Designing a minibinder against a fungal carbonic anhydrase

The starting design was a 78-residue minibinder with three helices, set against a largely helical patch of a carbonic anhydrase from Sordariomycetes. All structures and binding outcomes here were estimated by computation, and none was measured.

Target sequence: MTSLKEHITKASERYSSTFKYGGMKSPPSRHFIFVTCMDARIDTHAAFGISVGDAHVIRNAGGSAADARRSIVISQQLLGTREVAIIKHTKCGMDGLPNEAVHATVLKNLGIEAIGELKARNMIDFLPVGGGIAKGVEDDVQLLRASSLIPSDIEITGWIYDVDSGATTRVV

Starting design: GEAARQARLQTLRDQIEVVEEIIRAFARMRSRGAEYEAAVALVNAISDDEILSGEAVEASNERTLRELLAEYREVEAQ

A model of the two together, with the target as the first chain:
């Protein structure tokens, strides 16, 4: 089995040998920002029809807007994005996940010092999706629309990606 | 010293609070079958060793709480 460091080294040699994107400017050319799940089954470029340089793509557990909020502010205020897509997915591990089940798992696998650190660092809320994926998308879009950190005149849309078909369907 | 004692008490309070919440949550989930089983499966998700039953998970958490409370009382009395 290849270690991650060996994997990156080989991938870098291959990718850089034909690299053609040098000299691109930093701001996303399409002014898009995507917030979606870190789930390994999602190929964001192919699934969402974007190329190198087009968009910011923020990924986290559950495609959480709350968890992405600092990055969204930077993306919009410093780098000019003006269209936000929140994309959650079917068969998401964060859907209906009780925080306390995560805490119990951390306690069992990492021990009591880790649990104390979660509390001390204000990390006890893992931002699970409540009420189903569609409602989770609606709630996250509303979170951004209601926030004074997000301009009131930008477009914010919400979607569900189907991990079994590859289709992305609009919810809001 | 007193600063160290207070810091240890705060750490114990944080630990106790989270363990108490875990215990209460598992008690609530017990009557909801599928939710309980999913939580137990998550606790075992990356285990290479013995898979714990729901009862074993709950018993382990309760032992942990008793040990924390005993330590809190000892440090508090110093």
């Amino acid at each position: 089995m290849t270690s991650l460091k060996e994997h990156i080294t080989k991938a870098s040699e291959r990718y850089s040998s034909t690299f053609k994107y040098g000299g691109m400017k930093s701001p996303p050319s399409r002014h898009f920002i995507f917030v979606t799940c870190m789930d390994a089954r999602i190929d964001t470029h192919a699934a969402f029809g974007i190329s190198v340089g087009d968009a910011h793509v923020i990924r986290n557990a559950g495609g959480s807007a709350a968890d992405a909020r600092r990055s969204i502010v930077i993306s919009q205020q410093l780098l000019g994005t003006r269209e936000v897509a929140i994309i959650k997915h079917t068969k998401c591990g964060m859907d209906g996940l009780p925080n306390e089940a995560v805490h119990a798992t951390v306690l069992k696998n990492l021990g009591i010092e880790a649990i104390g650190e979660l509390k001390a660092r204000n990390m006890i809320d893992f931002l699970p999706v409540g009420g189903g994926i569609a409602k989770g998308v609606e709630d996250d879009v509303q979170l951004l629309r209601a926030s004074s950190l997000i301009p009131s005149d930008i477009e914010i849309t919400g979607w569900i990606y189907d991990v079994d078909s590859g289709a992305t369907t609009r919810v809001v | 010293g007193e600063a160290a004692r207070q810091a240890r008490l705060q750490t114990l309070r944080d630990q106790i609070e989270v363990v108490e919440e875990i215990i209460r949550a598992f008690a609530r989930m017990r009557s909801r079958g599928a939710e309980y089983e999913a939580a137990v499966a998550l606790v075992n998700a990356i285990s290479d060793d013995e898979i714990l039953s729901g009862e074993a998970v709950e018993a382990s958490n309760e032992r942990t709480l008793r040990e924390l409370l005993a330590e809190y009382r000892e440090v508090e009395a110093q």

Binder helix 1 ran along the patch, with A25 on target E100, I22 on H103 and A104, F26 on A104, V18 on H103 and I115, and Q15 on I112. D14 and E17 lay against target K119, with E17 forming a salt bridge. From helix 2, L42 touched target A101 and V102, while V43 touched A104 and K108 and made a backbone hydrogen bond to T105. In the following loop, I46 met target N109, and S47 and L52 met K108. L68, in helix 3, rested on target I112.

Below, residues numbered above 78 belong to the target and all others to the binder. Each variant was made from the parent, meaning the best design up to that point.

1. As a variant of the starting design, F26V+V43S was predicted to be a far weaker binder. No reliable complex emerged. Both original residues had packed on target A104, and V43 also on K108. Shrinking both and making one polar probably left the small alanine poorly covered.

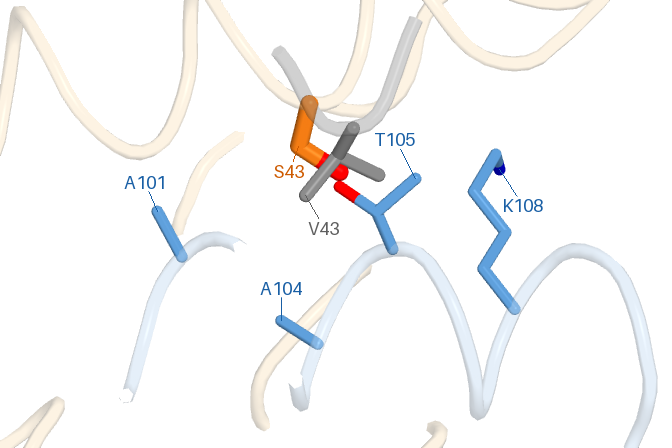
V43S near target A101, A104, T105 and K108, with the old side chain gray, the new one orange and target residues blue. Only one of the repeated predictions is pictured each time, with dashes for its possible hydrogen bonds; the discussion ignores those that don't recur across predictions.

2. Binding was evaluated for D14L+N44D+T64V, which was predicted to hurt it severely. The binder's placement became uncertain. D14 had lain against K119, while N44 only grazed K108 and T64 grazed I112. Losing an acid beside the lysine may have mattered, but any of the three mutations could be responsible.

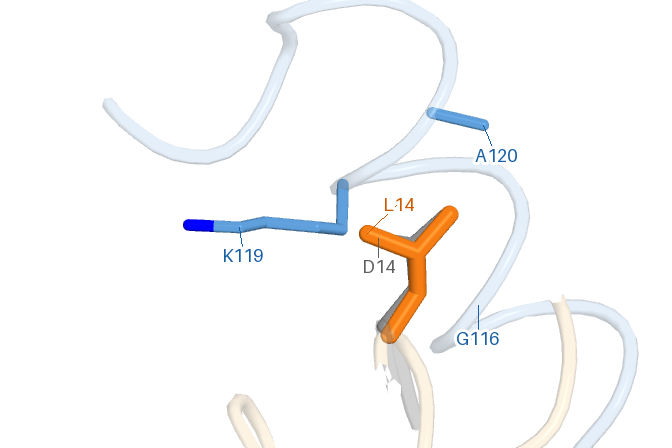
D14L beside target G116, K119 and A120.

3. Set against the parent, L42F+L68F fell far short in the predictions, with no dependable binding mode. L42 had packed on A101 and V102, and L68 on I112. Both sites stayed hydrophobic, which suggests that a rigid ring was the wrong shape for at least one.

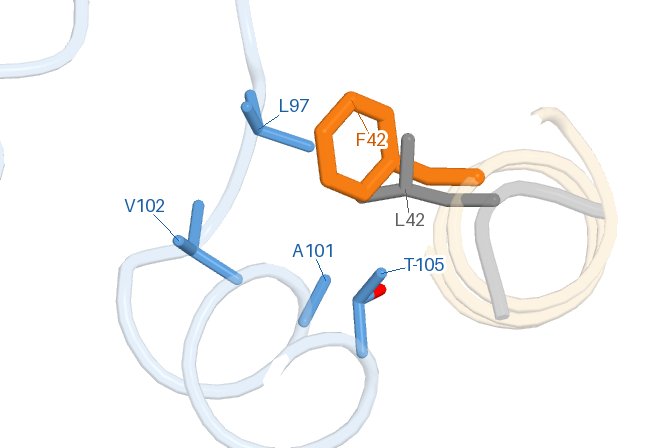
L42F with target L97, A101, V102 and T105.

4. The predicted outcome of E17N+V19F for target engagement was a large loss. The complex could not be modelled with confidence. Neutral asparagine cannot keep E17's salt bridge to K119, and phenylalanine added bulk where V19 had just brushed L107 and I112. Either could explain the result.

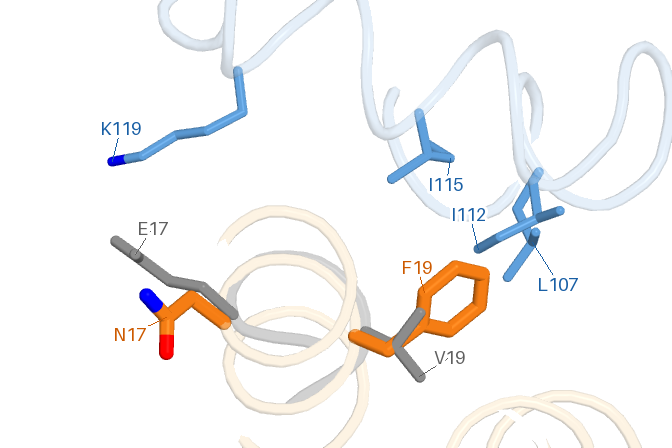
V19F+E17N overlaid on the parent's pose, near target L107, I112, I115 and K119.

5. E21D+V43R was expected to bind far more weakly than the parent, and it found no convincing position on the target. E21 had only skimmed E100, and aspartate kept its charge. The likelier problem was arginine, which put a long, positive side chain where valine had fitted against A104 and the positive K108.

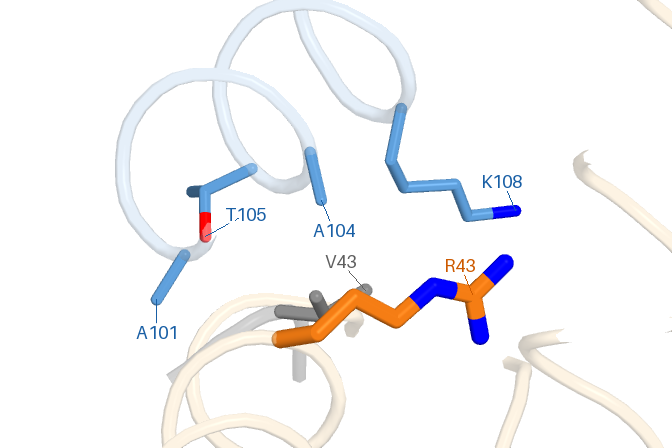
V43R beside target A101, A104, T105 and K108.

6. When D14Q+V19P was evaluated, it greatly hurt predicted binding and left the pose unresolved. Glutamine removed the negative charge beside K119. Proline, replacing a valine at the margin of L107 and I112, lacks a backbone NH and may have distorted helix 1.

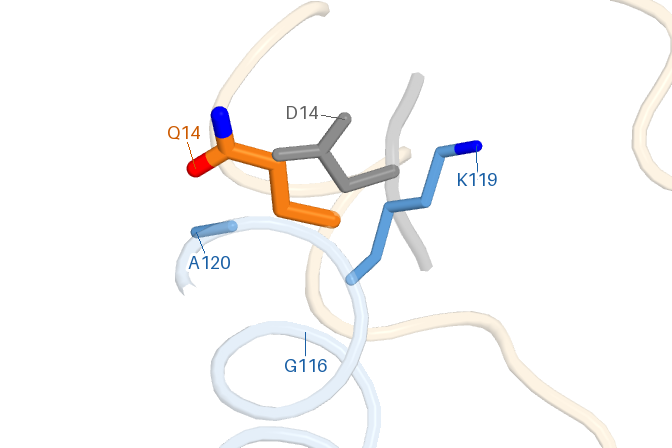
D14Q overlaid on the parent's pose, near target G116, K119 and A120.

7. Compared with the parent, V19K+R28L performed far worse in the models, giving no trustworthy complex. V19 had only light contact with L107 and I112, and R28 with E100, so the contacts explain little. A charge beside hydrophobic residues, or the loss of attraction to E100, may have contributed.

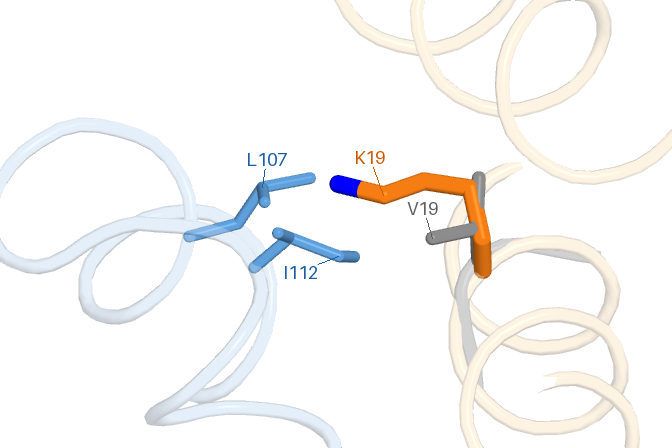
V19K overlaid on the parent's pose, near target L107 and I112.

8. For F26M+L68Q, the computed outcome was a large loss, with no clear docking position. F26 had covered A104 and L68 had covered I112. Methionine gives up the broad aromatic face, and glutamine offers a polar amide to a hydrophobic partner, so both patches may have suffered.

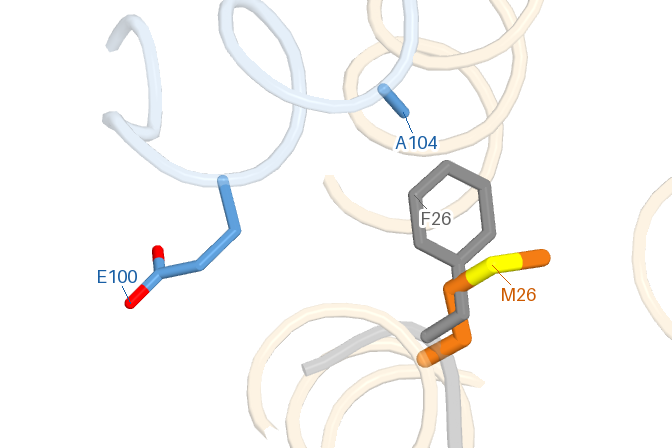
F26M overlaid on the parent's pose, near target E100 and A104.

9. As a variant of the parent, Q15M+E21L was predicted to be a stronger binder. M15 kept the contact with I112 and extended to E113. L21 touched E100 lightly, as E21 had, and also brushed I124. Methionine plausibly suited I112 better than an amide did, while leucine removed a like charge near E100. The pair was carried forward as the new parent.

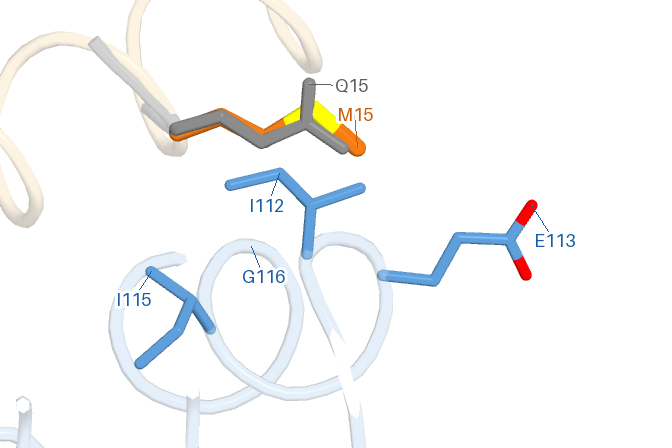
Q15M among target I112, E113, I115 and G116.

10. Binding was assessed for F26I+V43R, which was predicted to weaken it sharply. No credible pose remained. As in variant 1, both residues had been packing on A104, and as in variant 5, arginine was introduced next to K108. Poor coverage and charge repulsion were both plausible causes.

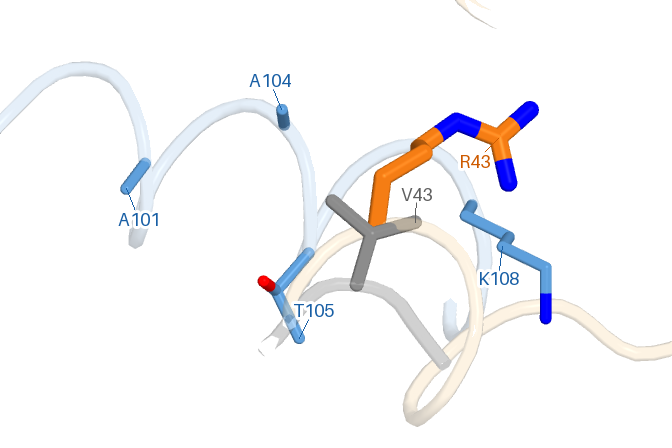
V43R overlaid on the parent's pose, near target A101, A104, T105 and K108.

11. I22M+R24A underperformed the parent in the predictions. M22 packed on H103, A104 and L107, just as I22 had, and neither residue at 24 had lasting contact with the target. Elsewhere, F26 gained contact with A101, M29 with P98 and L42 with V102. These contacts did not explain the decline, and the parent was kept.

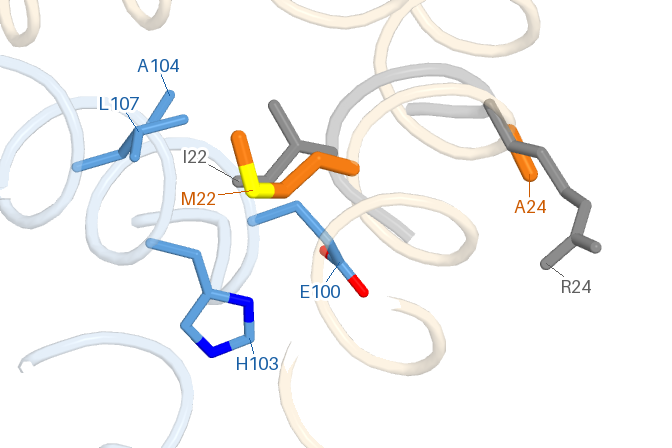
I22M+R24A, with target E100, H103, A104 and L107.

12. The predicted outcome of I22M+A39S+I46R was an improvement. M22 held H103 and A104 but no longer packed on L107. S39 grazed P98 in addition to A101, and R46, like I46 in the parent, only grazed N109. S47 lost its hydrogen bond to K108. The gains at F26, M29 and L42 matched those of variant 11, so they could not alone explain success. The different outcomes pointed to the mutations accompanying I22M, including whether R24 was kept. This variant became the parent.

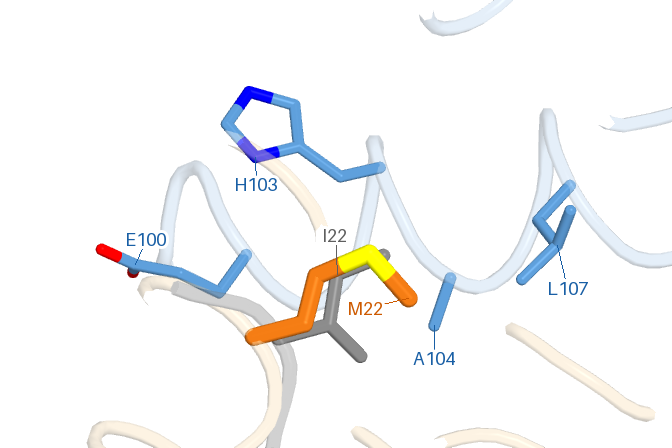
I22M against target E100, H103, A104 and L107.

13. V18W+R46D was modelled as a far weaker binder than the parent, without a well-defined complex. V18 had nestled against H103 and I115, where tryptophan was probably too large. The charge reversal at 46, a residue only marginally touching N109, may also have contributed.

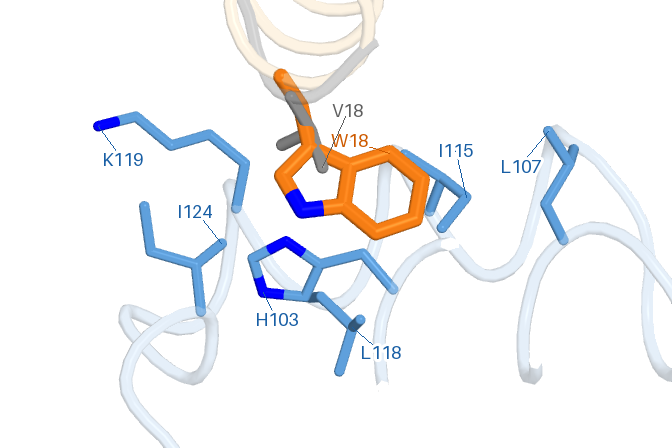
V18W overlaid on the parent's pose, among target H103, L107, I115, L118, K119 and I124.

14. Binding was evaluated for A56E+N61I, which was predicted to help it. Position 56 made no consistent target contact before or after. N61 had brushed L107, and I61 brushed both L107 and A104. V18 gained packing on K119, M22 on I115 and T64 on L107, while L42 lost V102. A hydrophobic residue at 61 may have helped the helices settle around L107, though its effect was not isolated. Both mutations passed into the new parent.

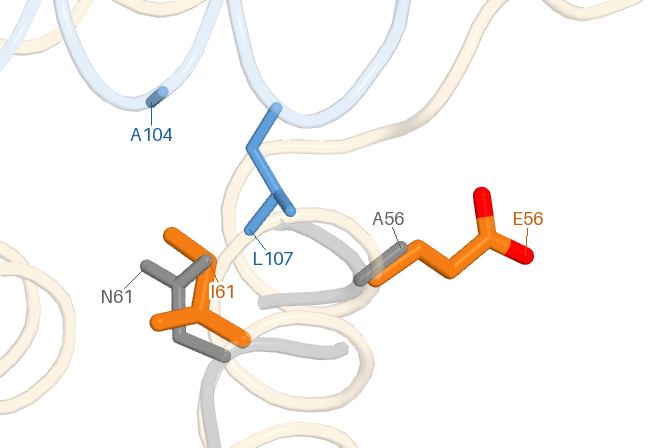
N61I+A56E, with target A104 and L107.

15. Against the parent, L21Y+I61F fared worse in the predictions. Light contacts became firmer, with Y21 packing on I124 and F61 on A104. However, E17 lost its packing on K119, M22 on I115 and T64 on L107. The rings may have gained local contact by displacing the rest of the interface.

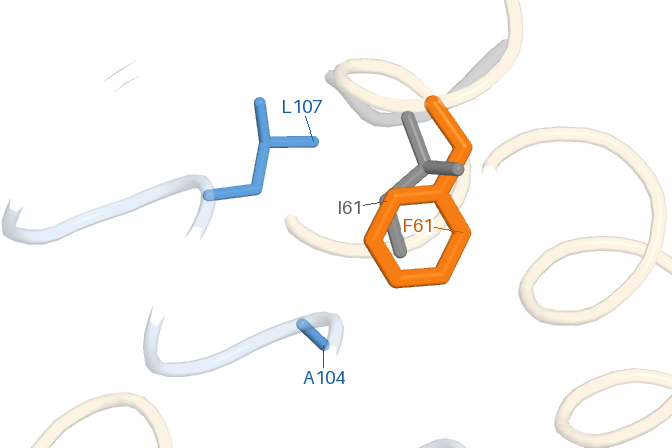
I61F beside target A104 and L107.

16. The computed outcome of F26W+L52M was a loss. W26 kept A101 and A104, packed on E100 and hydrogen-bonded to its backbone. M52 stayed on K108, as L52 had. L42 regained V102, but M22 lost I115. The larger ring may have shifted helix 1, and the new hydrogen bond did not make this a better design.

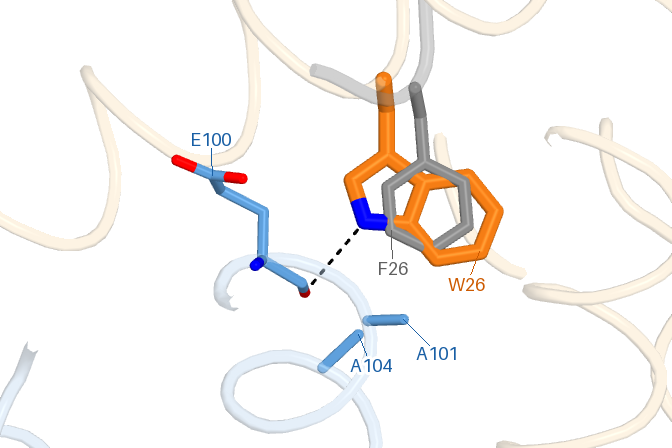
F26W with target E100, A101 and A104.

17. As a variant of the parent, M22I+E56A was predicted to be a weaker binder. M22 had spanned H103, A104, L107 and I115, whereas I22 reached only H103 and A104. T64 also lost L107, and position 56 still had no steady target contact. Methionine's reach probably mattered in this parent, although E56A could have acted indirectly.

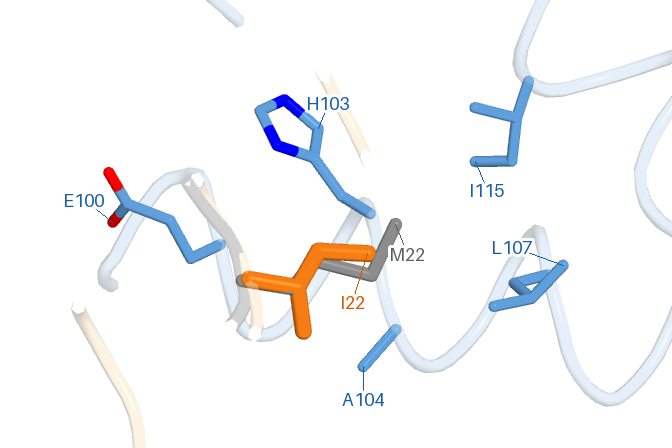
M22I among target E100, H103, A104, L107 and I115.

The best design was variant 14, carrying Q15M+E21L+I22M+A39S+I46R+A56E+N61I. It was predicted to bind far better than the start, with a confidently modelled interface.

Final design: GEAARQARLQTLRDMIEVVELMIRAFARMRSRGAEYEASVALVNARSDDEILSGEEVEASIERTLRELLAEYREVEAQ

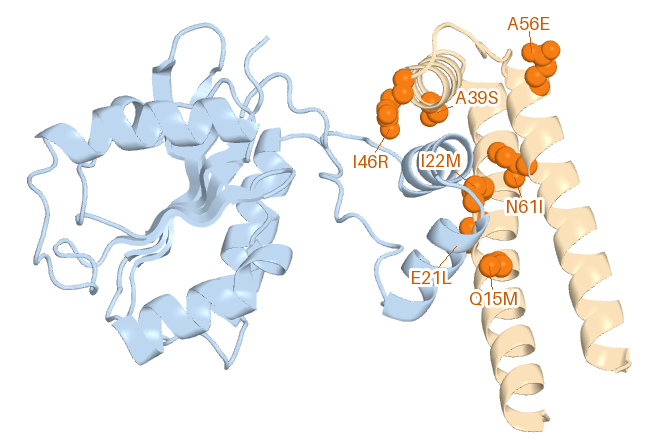
The final complex, with the target pale blue, the binder pale orange and side chains that differ from the start shown as orange spheres.

For this target, the predictions favor a close-fitting hydrophobic face over A101, H103, A104, L107, I112 and I115. Flexible methionines suited binder positions 15 and 22 in the final design, alongside compact valines at 18 and 43, phenylalanine at 26 and leucines at 42 and 68. T64 covered target L107 and I112, L52 lay on K108, and M29 and E35 met P98. At the rim, the models favor acidic D14 and E17 beside target K119, a salt bridge from R8 to target E113, and aliphatic residues at 21 and 61.

The predictions argue against larger aromatic residues at 18, 21, 26, 42, 61 or 68, smaller side chains at 26, polar or charged ones at 43, and replacing V19. Because mutations always came in groups, these preferences remain inferences. Throughout, the models favor designs that preserve the fit across the whole patch over those that add a local contact at its expense.